# Interface edits in a minibinder against leucine-rich repeat-containing protein 51

The target was leucine-rich repeat-containing protein 51 from Aphididae.

Target sequence: MSQDDESKCNTAYQYFKCAKPLDFSYRNLVSLEELNGNEEPLPLRVRGAPKKSLKSNRYKTGSFWLNKNNLKNVNGLRNLADRLFEMADYLSWLDLSDNNLTSISDEFLLFPNLSMLYLHKNNIQDFVDSYKLRKLDKLRTLTLHKNPMCGLPCYRSTVISFLPNLRKLDHVVVVRSEREQDRKSLDKNVRERLTNAYPEDFLCTIESTKRPS

Starting binder sequence: SLREAVAKAMVKLFLKEVPNMSEDEAYLIVEYVFWSLGIDGDDLSDEELKKLYKEFKKYIKSLREQQAKQQ

Predicted complex (target, then binder):
Amino acid sequence: MSQDDESKCNTAYQYFKCAKPLDFSYRNLVSLEELNGNEEPLPLRVRGAPKKSLKSNRYKTGSFWLNKNNLKNVNGLRNLADRLFEMADYLSWLDLSDNNLTSISDEFLLFPNLSMLYLHKNNIQDFVDSYKLRKLDKLRTLTLHKNPMCGLPCYRSTVISFLPNLRKLDHVVVVRSEREQDRKSLDKNVRERLTNAYPEDFLCTIESTKRPS
Amino acid sequence: SLREAVAKAMVKLFLKEVPNMSEDEAYLIVEYVFWSLGIDGDDLSDEELKKLYKEFKKYIKSLREQQAKQQ
Repeated sequence: MSQDDESKCNTAYQYFKCAKPLDFSYRNLVSLEELNGNEEPLPLRVRGAPKKSLKSNRYKTGSFWLNKNNLKNVNGLRNLADRLFEMADYLSWLDLSDNNLTSISDEFLLFPNLSMLYLHKNNIQDFVDSYKLRKLDKLRTLTLHKNPMCGLPCYRSTVISFLPNLRKLDHVVVVRSEREQDRKSLDKNVRERLTNAYPEDFLCTIESTKRPS
Repeated sequence: SLREAVAKAMVKLFLKEVPNMSEDEAYLIVEYVFWSLGIDGDDLSDEELKKLYKEFKKYIKSLREQQAKQQ
């Protein structure tokens, strides 16, 4: 896809980011394989649907709403996005809330421009799963509330410590005092699990710890 | 923050003005309005507040009209 489509000082990314969402909510989907790409989106909540490219017949938007379905996983999400979106790399807002997801999928890492990710009202058990989202450099807004993981002690402080660039968690802005908490306060079991899963992140920083200031 | 205060106030207004709207749906619409206008800071300028007010007003009107047609 070419940025010439807009012929402006704004980037194509900004055009796609602010475009109307592709709304596939409320479809009783159990898996993404049920979508073949010919479905009509719901326009009701945002007064219309995103524009399609005449050449590719793909949507010119960076927002995908799949909330209020029965999805157990997001297997094939990138493949589906490649079929539906003119620029799948520009996907910036993904709403998967109110589904039956049990984990935070590696598939989300295939979307480098993801800025808002809604995962609330699912069945995600372990907030350690959220640590992988640190690789999404542009992720600013995350919802995880109303998942079993939220009942665990230190949920909010732990997720905030995992995601240093996160601006908002569960519709509540991350304040400076929450950012100034010492990482040493992580639960020992959580630290051991992270060290085992991500040794490069937790074992290789010894040299930097000699900065006393 | 002012952003959070405005967002919460608008969610309450949507729930009051649009019967049977869920809190999650109200948050979704409020976040969409911020998103569509490219407003992503904590501190909202007077210009940003004017844009938000105008857009929220249009949304409330549209949602009321949609409900009247369905009922």

All structures and binding outcomes described here were computed, not measured.

## The end of helix 2 and the adjoining loop

The first edit, W35F, replaced a binder tryptophan that lay against target K17, S92, W93, S115 and M116 and hydrogen-bonded to S63 and the K17 backbone. The variant scored below the starting design. It could not be placed reliably on the target, possibly because phenylalanine kept much of the bulk while offering no side-chain hydrogen bond.

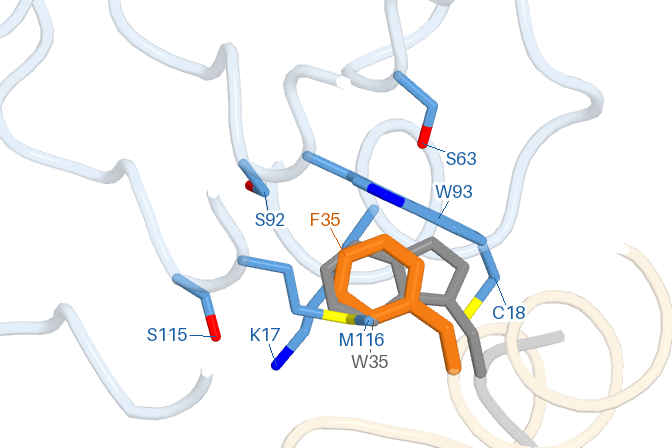
W35F is shown with target K17, S63, W93 and M116, with the old side chain in gray, the new one in orange and target residues in blue. In every panel, a dashed line is a polar contact in that particular model; the text counts only contacts that most of the models share.

D40W changed a binder loop aspartate that had no consistent target contact in the starting design. Predicted affinity decreased sharply, and no dependable binding mode emerged. The loop may have needed the negative charge or lacked room for an indole, but the starting contacts did not explain the result.

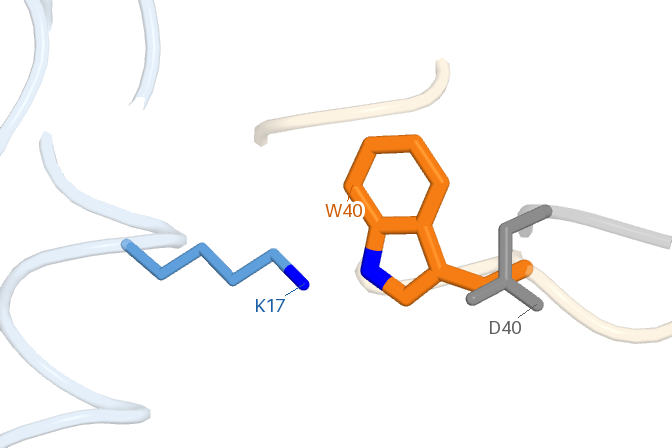
D40W is shown with target K17.

In helix 2, S36M lengthened a binder side chain that only grazed target C18. The calculation disfavored this variant and left its position on the target uncertain. Methionine may have been too long for the space around the serine.

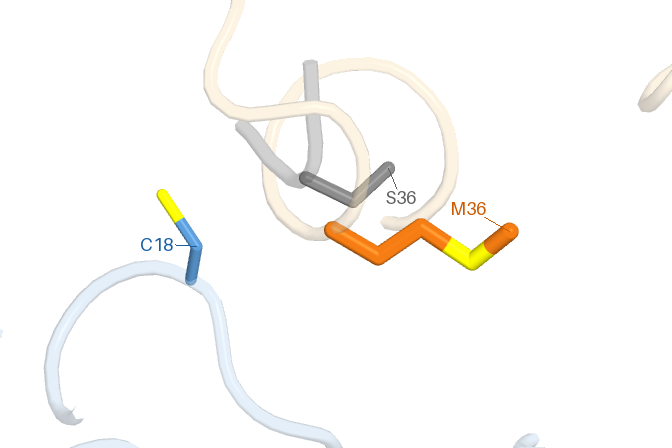
S36M is shown beside target C18.

W35N exchanged the binder tryptophan, with its broad packing and its hydrogen bonds to target S63 and K17, for a small amide. The edit was predicted to improve binding, and the variant became the current lead. N35 retained the bond to the K17 backbone and the contact with W93, and made a further hydrogen bond to K17. Elsewhere, binder E4 met target V173, binder D24 formed a salt bridge with K146, and binder Y59 rested against R45. A compact polar residue may have preserved the backbone bond while letting the binder settle more favorably.

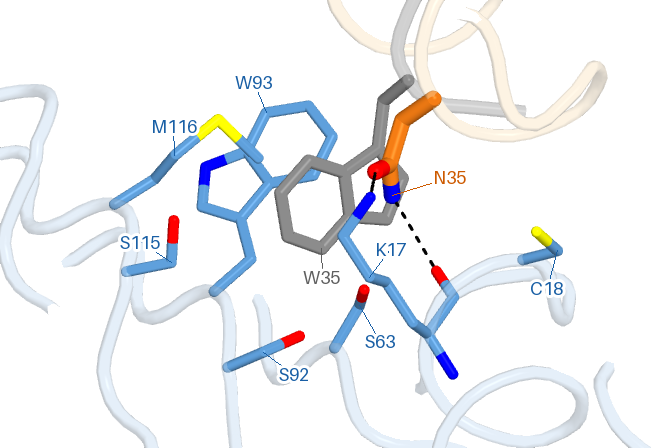
W35N is shown among target K17, S63, W93 and M116.

## Helix 3 and the binding face of helix 2

Y59K replaced a tyrosine in binder helix 3 that leaned on target R45 and V46 and hydrogen-bonded to their backbone. Predicted affinity decreased relative to the current lead. The lysine made only marginal contact with those residues, and the salt bridge from binder D24 to target K146 was lost. A flexible, positive side chain was probably a poor partner for a loop containing R45 and R47.

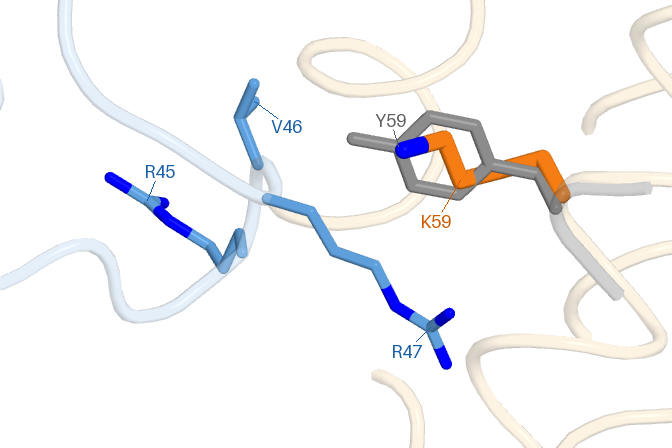
Y59K is shown with target R45, V46 and R47.

Binder D24 formed salt bridges with target K121 and K146, hydrogen-bonded to H145 and touched H120. The edit D24Y was predicted to impair binding severely. No reliable complex was obtained, consistent with a bulky, neutral ring being unable to replace a short carboxylate among lysines and histidines.

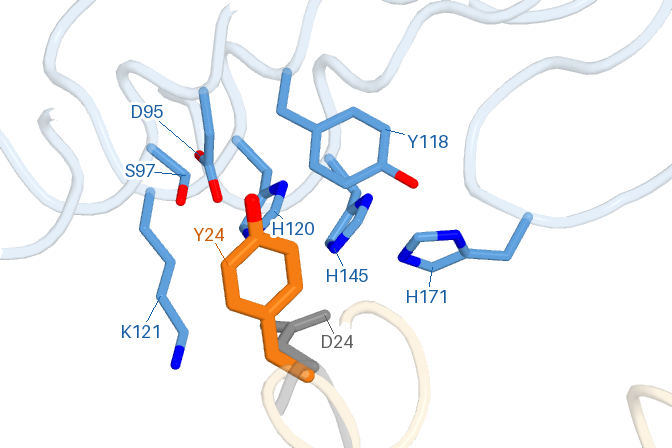
D24Y is superimposed on the earlier design's pose, near target H120, K121 and H145.

Y27N removed the binder ring that rested on target H171. The variant scored about level with the current lead and was not retained. N27 had no persistent partner, while binder Y32 gained contact with target K20. Binder D24 lost its bonds to H145 and K146, and binder E31 its salt bridge to K168. The contacts did not explain why these losses cost so little.

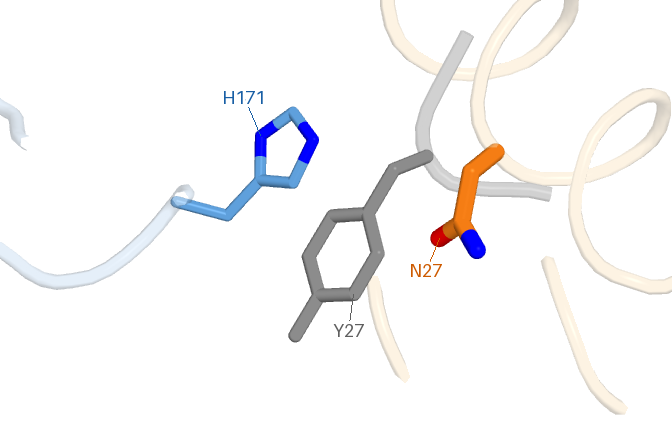
Y27N is shown beside target H171.

L28F enlarged a binder leucine seated on target W65, W93 and Y118. Predicted affinity was essentially unchanged, and leucine was kept. F28 covered the same aromatic patch and also reached R45, but binder E25 lost a hydrogen bond to target Y26, and binder Y59 lost part of its hold on R45 and V46. The patch appeared to accept either hydrophobic residue, with gains and losses perhaps cancelling.

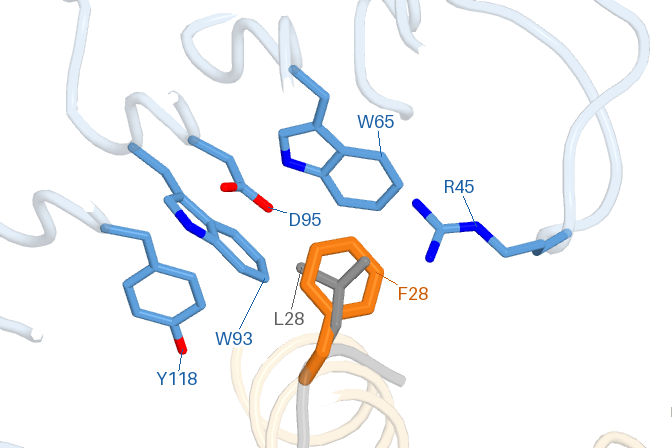
L28F is shown with target R45, W65, W93 and Y118.

One helical turn along, Y32N replaced a binder tyrosine nestled against target P21, V46, W65 and W93. This variant scored far below the current lead and had no well-defined placement. Asparagine was probably too small and polar to cover this largely nonpolar surface.

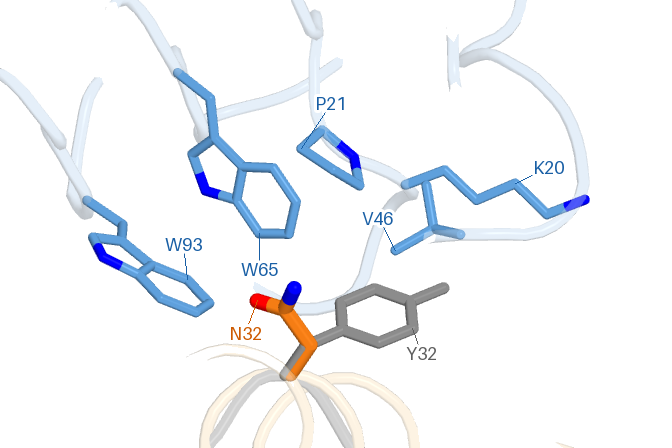
Y32N is overlaid on the earlier design's pose, with target P21, V46, W65 and W93.

E31D shortened by one methylene a binder glutamate that contacted target W93 and M116 and paired with K168. Predicted affinity increased greatly, and the variant, carrying both W35N and E31D, became the current lead. D31 kept those interactions and added a hydrogen bond to Y118. Binder R3 no longer lay close to the like charge of K168, although binder E25 lost its bond to Y26 and binder Y59 its packing against R45. The shorter side chain probably positioned the carboxylate to serve both Y118 and K168, and reduced repulsion may also have helped.

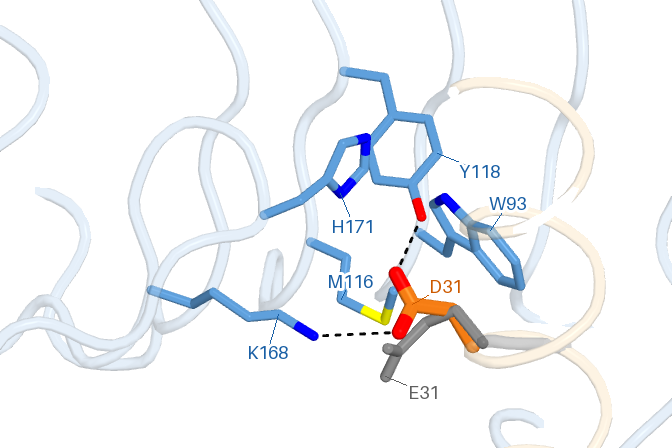
E31D is shown among target W93, M116, Y118 and K168.

## Positions across the three helices and the loop

In the current lead, binder Y59 hydrogen-bonded to the backbone of target R45. The edit Y59L was neither favored nor disfavored by the calculation and was not carried forward. Leucine gave up the bond and lay against V46 instead. Taken with the lysine variant, this suggested that nonpolar contact could stand in for the tyrosine, whereas a positive side chain could not.

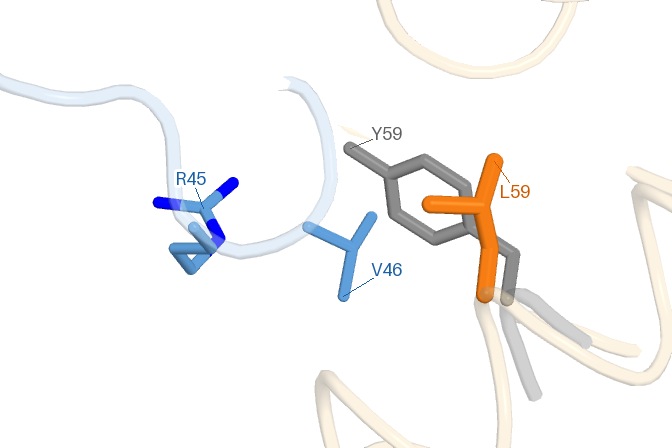
Y59L is shown with target R45 and V46.

V6I added a carbon at a position in binder helix 1 that made no lasting contact with the target. Predicted binding stayed about the same, so valine remained. Isoleucine likewise found no target partner, which probably accounted for the result, although binder E25 lost its packing against R45.

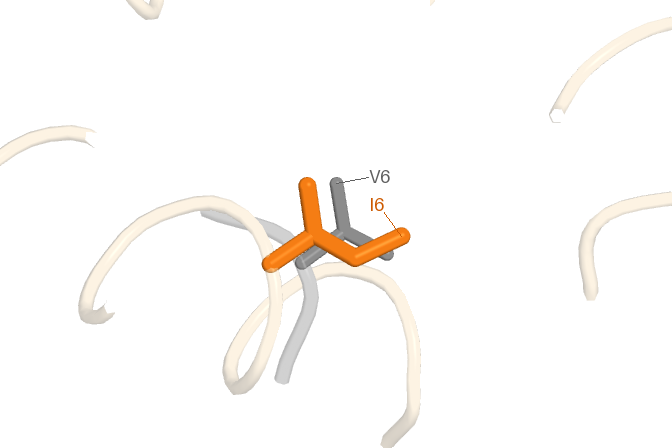
V6I is shown, with no target residue near enough to be drawn.

E25V replaced a binder glutamate that lay along target R45 and formed a salt bridge with it. The edit was predicted to impair binding. Valine only brushed the arginine and could not pair with its charge. Loss of the salt bridge was the likely cause, and the weaker helix preference of valine may have contributed.

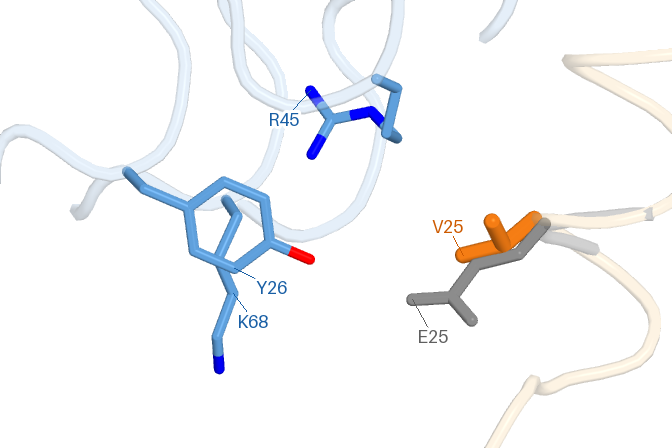
E25V is shown with target Y26, R45 and K68.

N35H put an imidazole in place of the binder amide that bonded to the target K17 backbone and touched K17 and W93. The calculation strongly disfavored the variant. H35 made the same contacts, and binder E25 regained its hydrogen bond to target Y26, so the contacts did not account for the decline. Hydrogen bonding alone was apparently insufficient at this position.

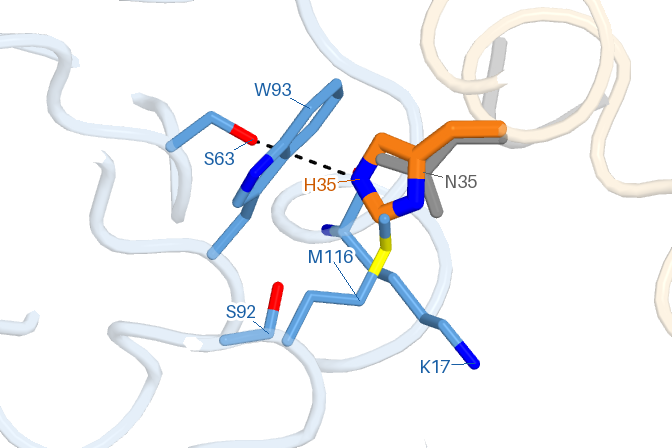
N35H is shown among target K17, S63, S92 and W93.

In helix 1, E4W replaced a binder glutamate that rested against target V173. The variant scored on a par with the current lead and was set aside. Tryptophan spread across H171, V172 and V173, while binder E25 lost its packing against R45. Wider coverage of this patch seemed to bring no net benefit.

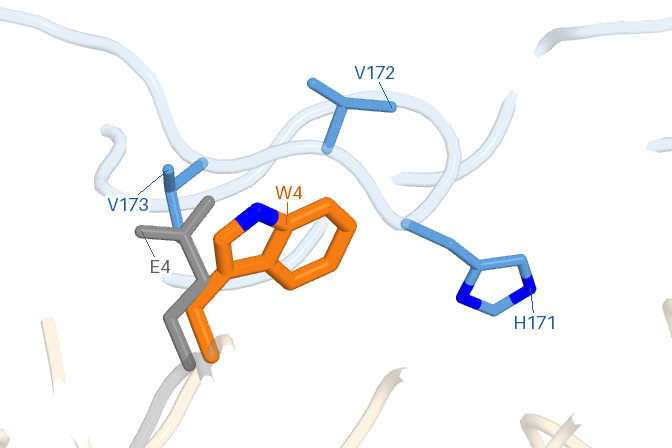
W4 and the glutamate it replaced in E4W are shown with target H171, V172 and V173.

I39M altered a binder loop residue with no regular target partner. Predicted affinity hardly moved, and the current lead stood. Methionine also made no sustained contact, so the interface was probably indifferent to this exchange of hydrophobic side chains.

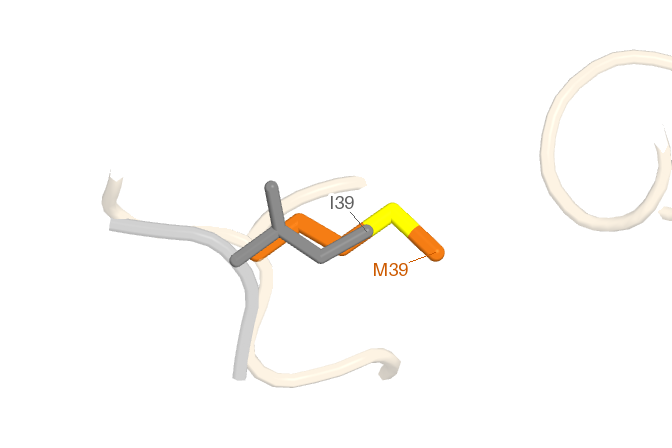
I39M is shown without target residues, as none lay close enough to be drawn.

S62V removed the hydroxyl from a serine in binder helix 3 that hydrogen-bonded to target R47. The calculation showed no clear preference, and serine was kept. Valine contacted V46 instead, while binder Y32 lost its contact with that residue. Binder E25 gained a salt bridge to K68 and lost its packing against R45. These exchanges may have roughly balanced.

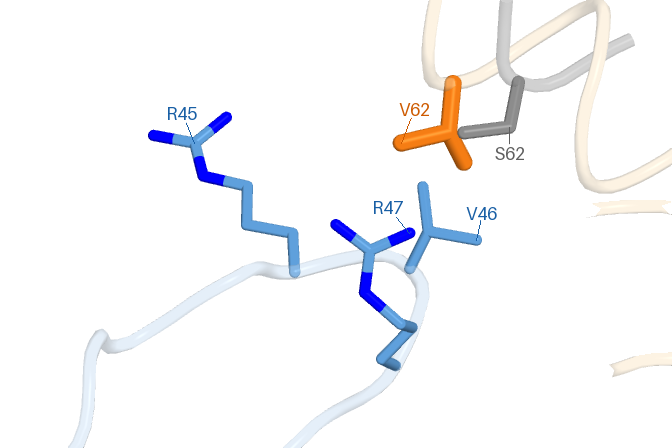
S62V is shown beside target R45, V46 and R47.

D31W replaced the binder aspartate that touched target W93 and M116, hydrogen-bonded to Y118 and paired with K168. Predicted affinity decreased steeply, and the variant had no trustworthy placement. The indole could not form the salt bridge and was probably too large for a site that had preferred aspartate even to glutamate.

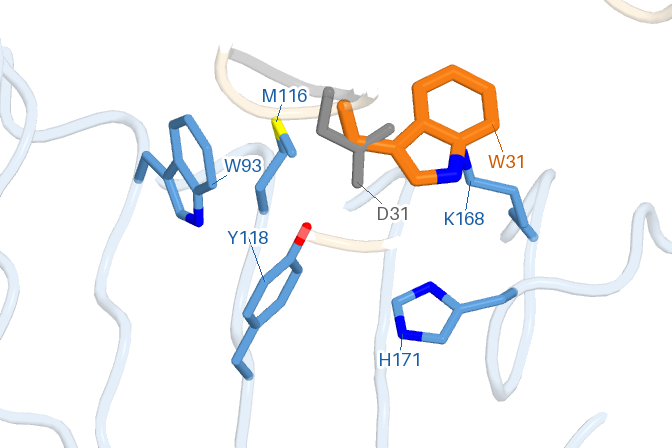
D31W is laid onto the earlier design's pose, with target W93, M116, Y118 and K168.

## The interface as a whole

The best design carried W35N and E31D. It scored far above the starting design, and its interface was predicted with confidence.

Final binder sequence: SLREAVAKAMVKLFLKEVPNMSEDEAYLIVDYVFNSLGIDGDDLSDEELKKLYKEFKKYIKSLREQQAKQQ

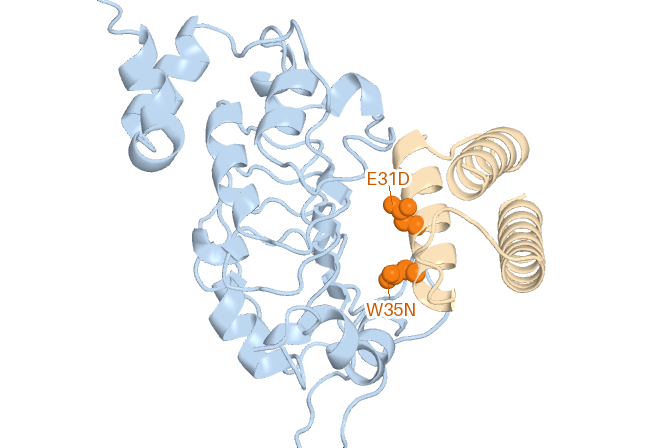
The final complex is shown with the target in pale blue, the binder in pale orange and the side chains changed by E31D and W35N as orange spheres.

The predictions favored a binder whose helix 2 presented a hydrophobic center flanked by acidic residues. At the center, leucine or phenylalanine at binder position 28 covered target W65, W93 and Y118, and tyrosine at 32 covered P21, V46 and W93. Around it, binder D24 paired with target K121 and K146, E25 with R45, and D31 with K168, the short aspartate at 31 also bonding to Y118. Near target K17, the preferred binder residues were asparagine at 35, a small serine at 36 and aspartate at 40, which formed a salt bridge with K17 in the final model.

The calculations disfavored aromatic residues in place of the acids at binder positions 24, 31 and 40, as well as valine at 25, asparagine at 32, phenylalanine or histidine at 35, methionine at 36 and lysine at 59. The edits tried at 4, 6, 27, 39 and 62, and leucine at 59, made little difference. Both gains in predicted affinity came from shorter polar side chains at existing contacts, and none came from adding bulk.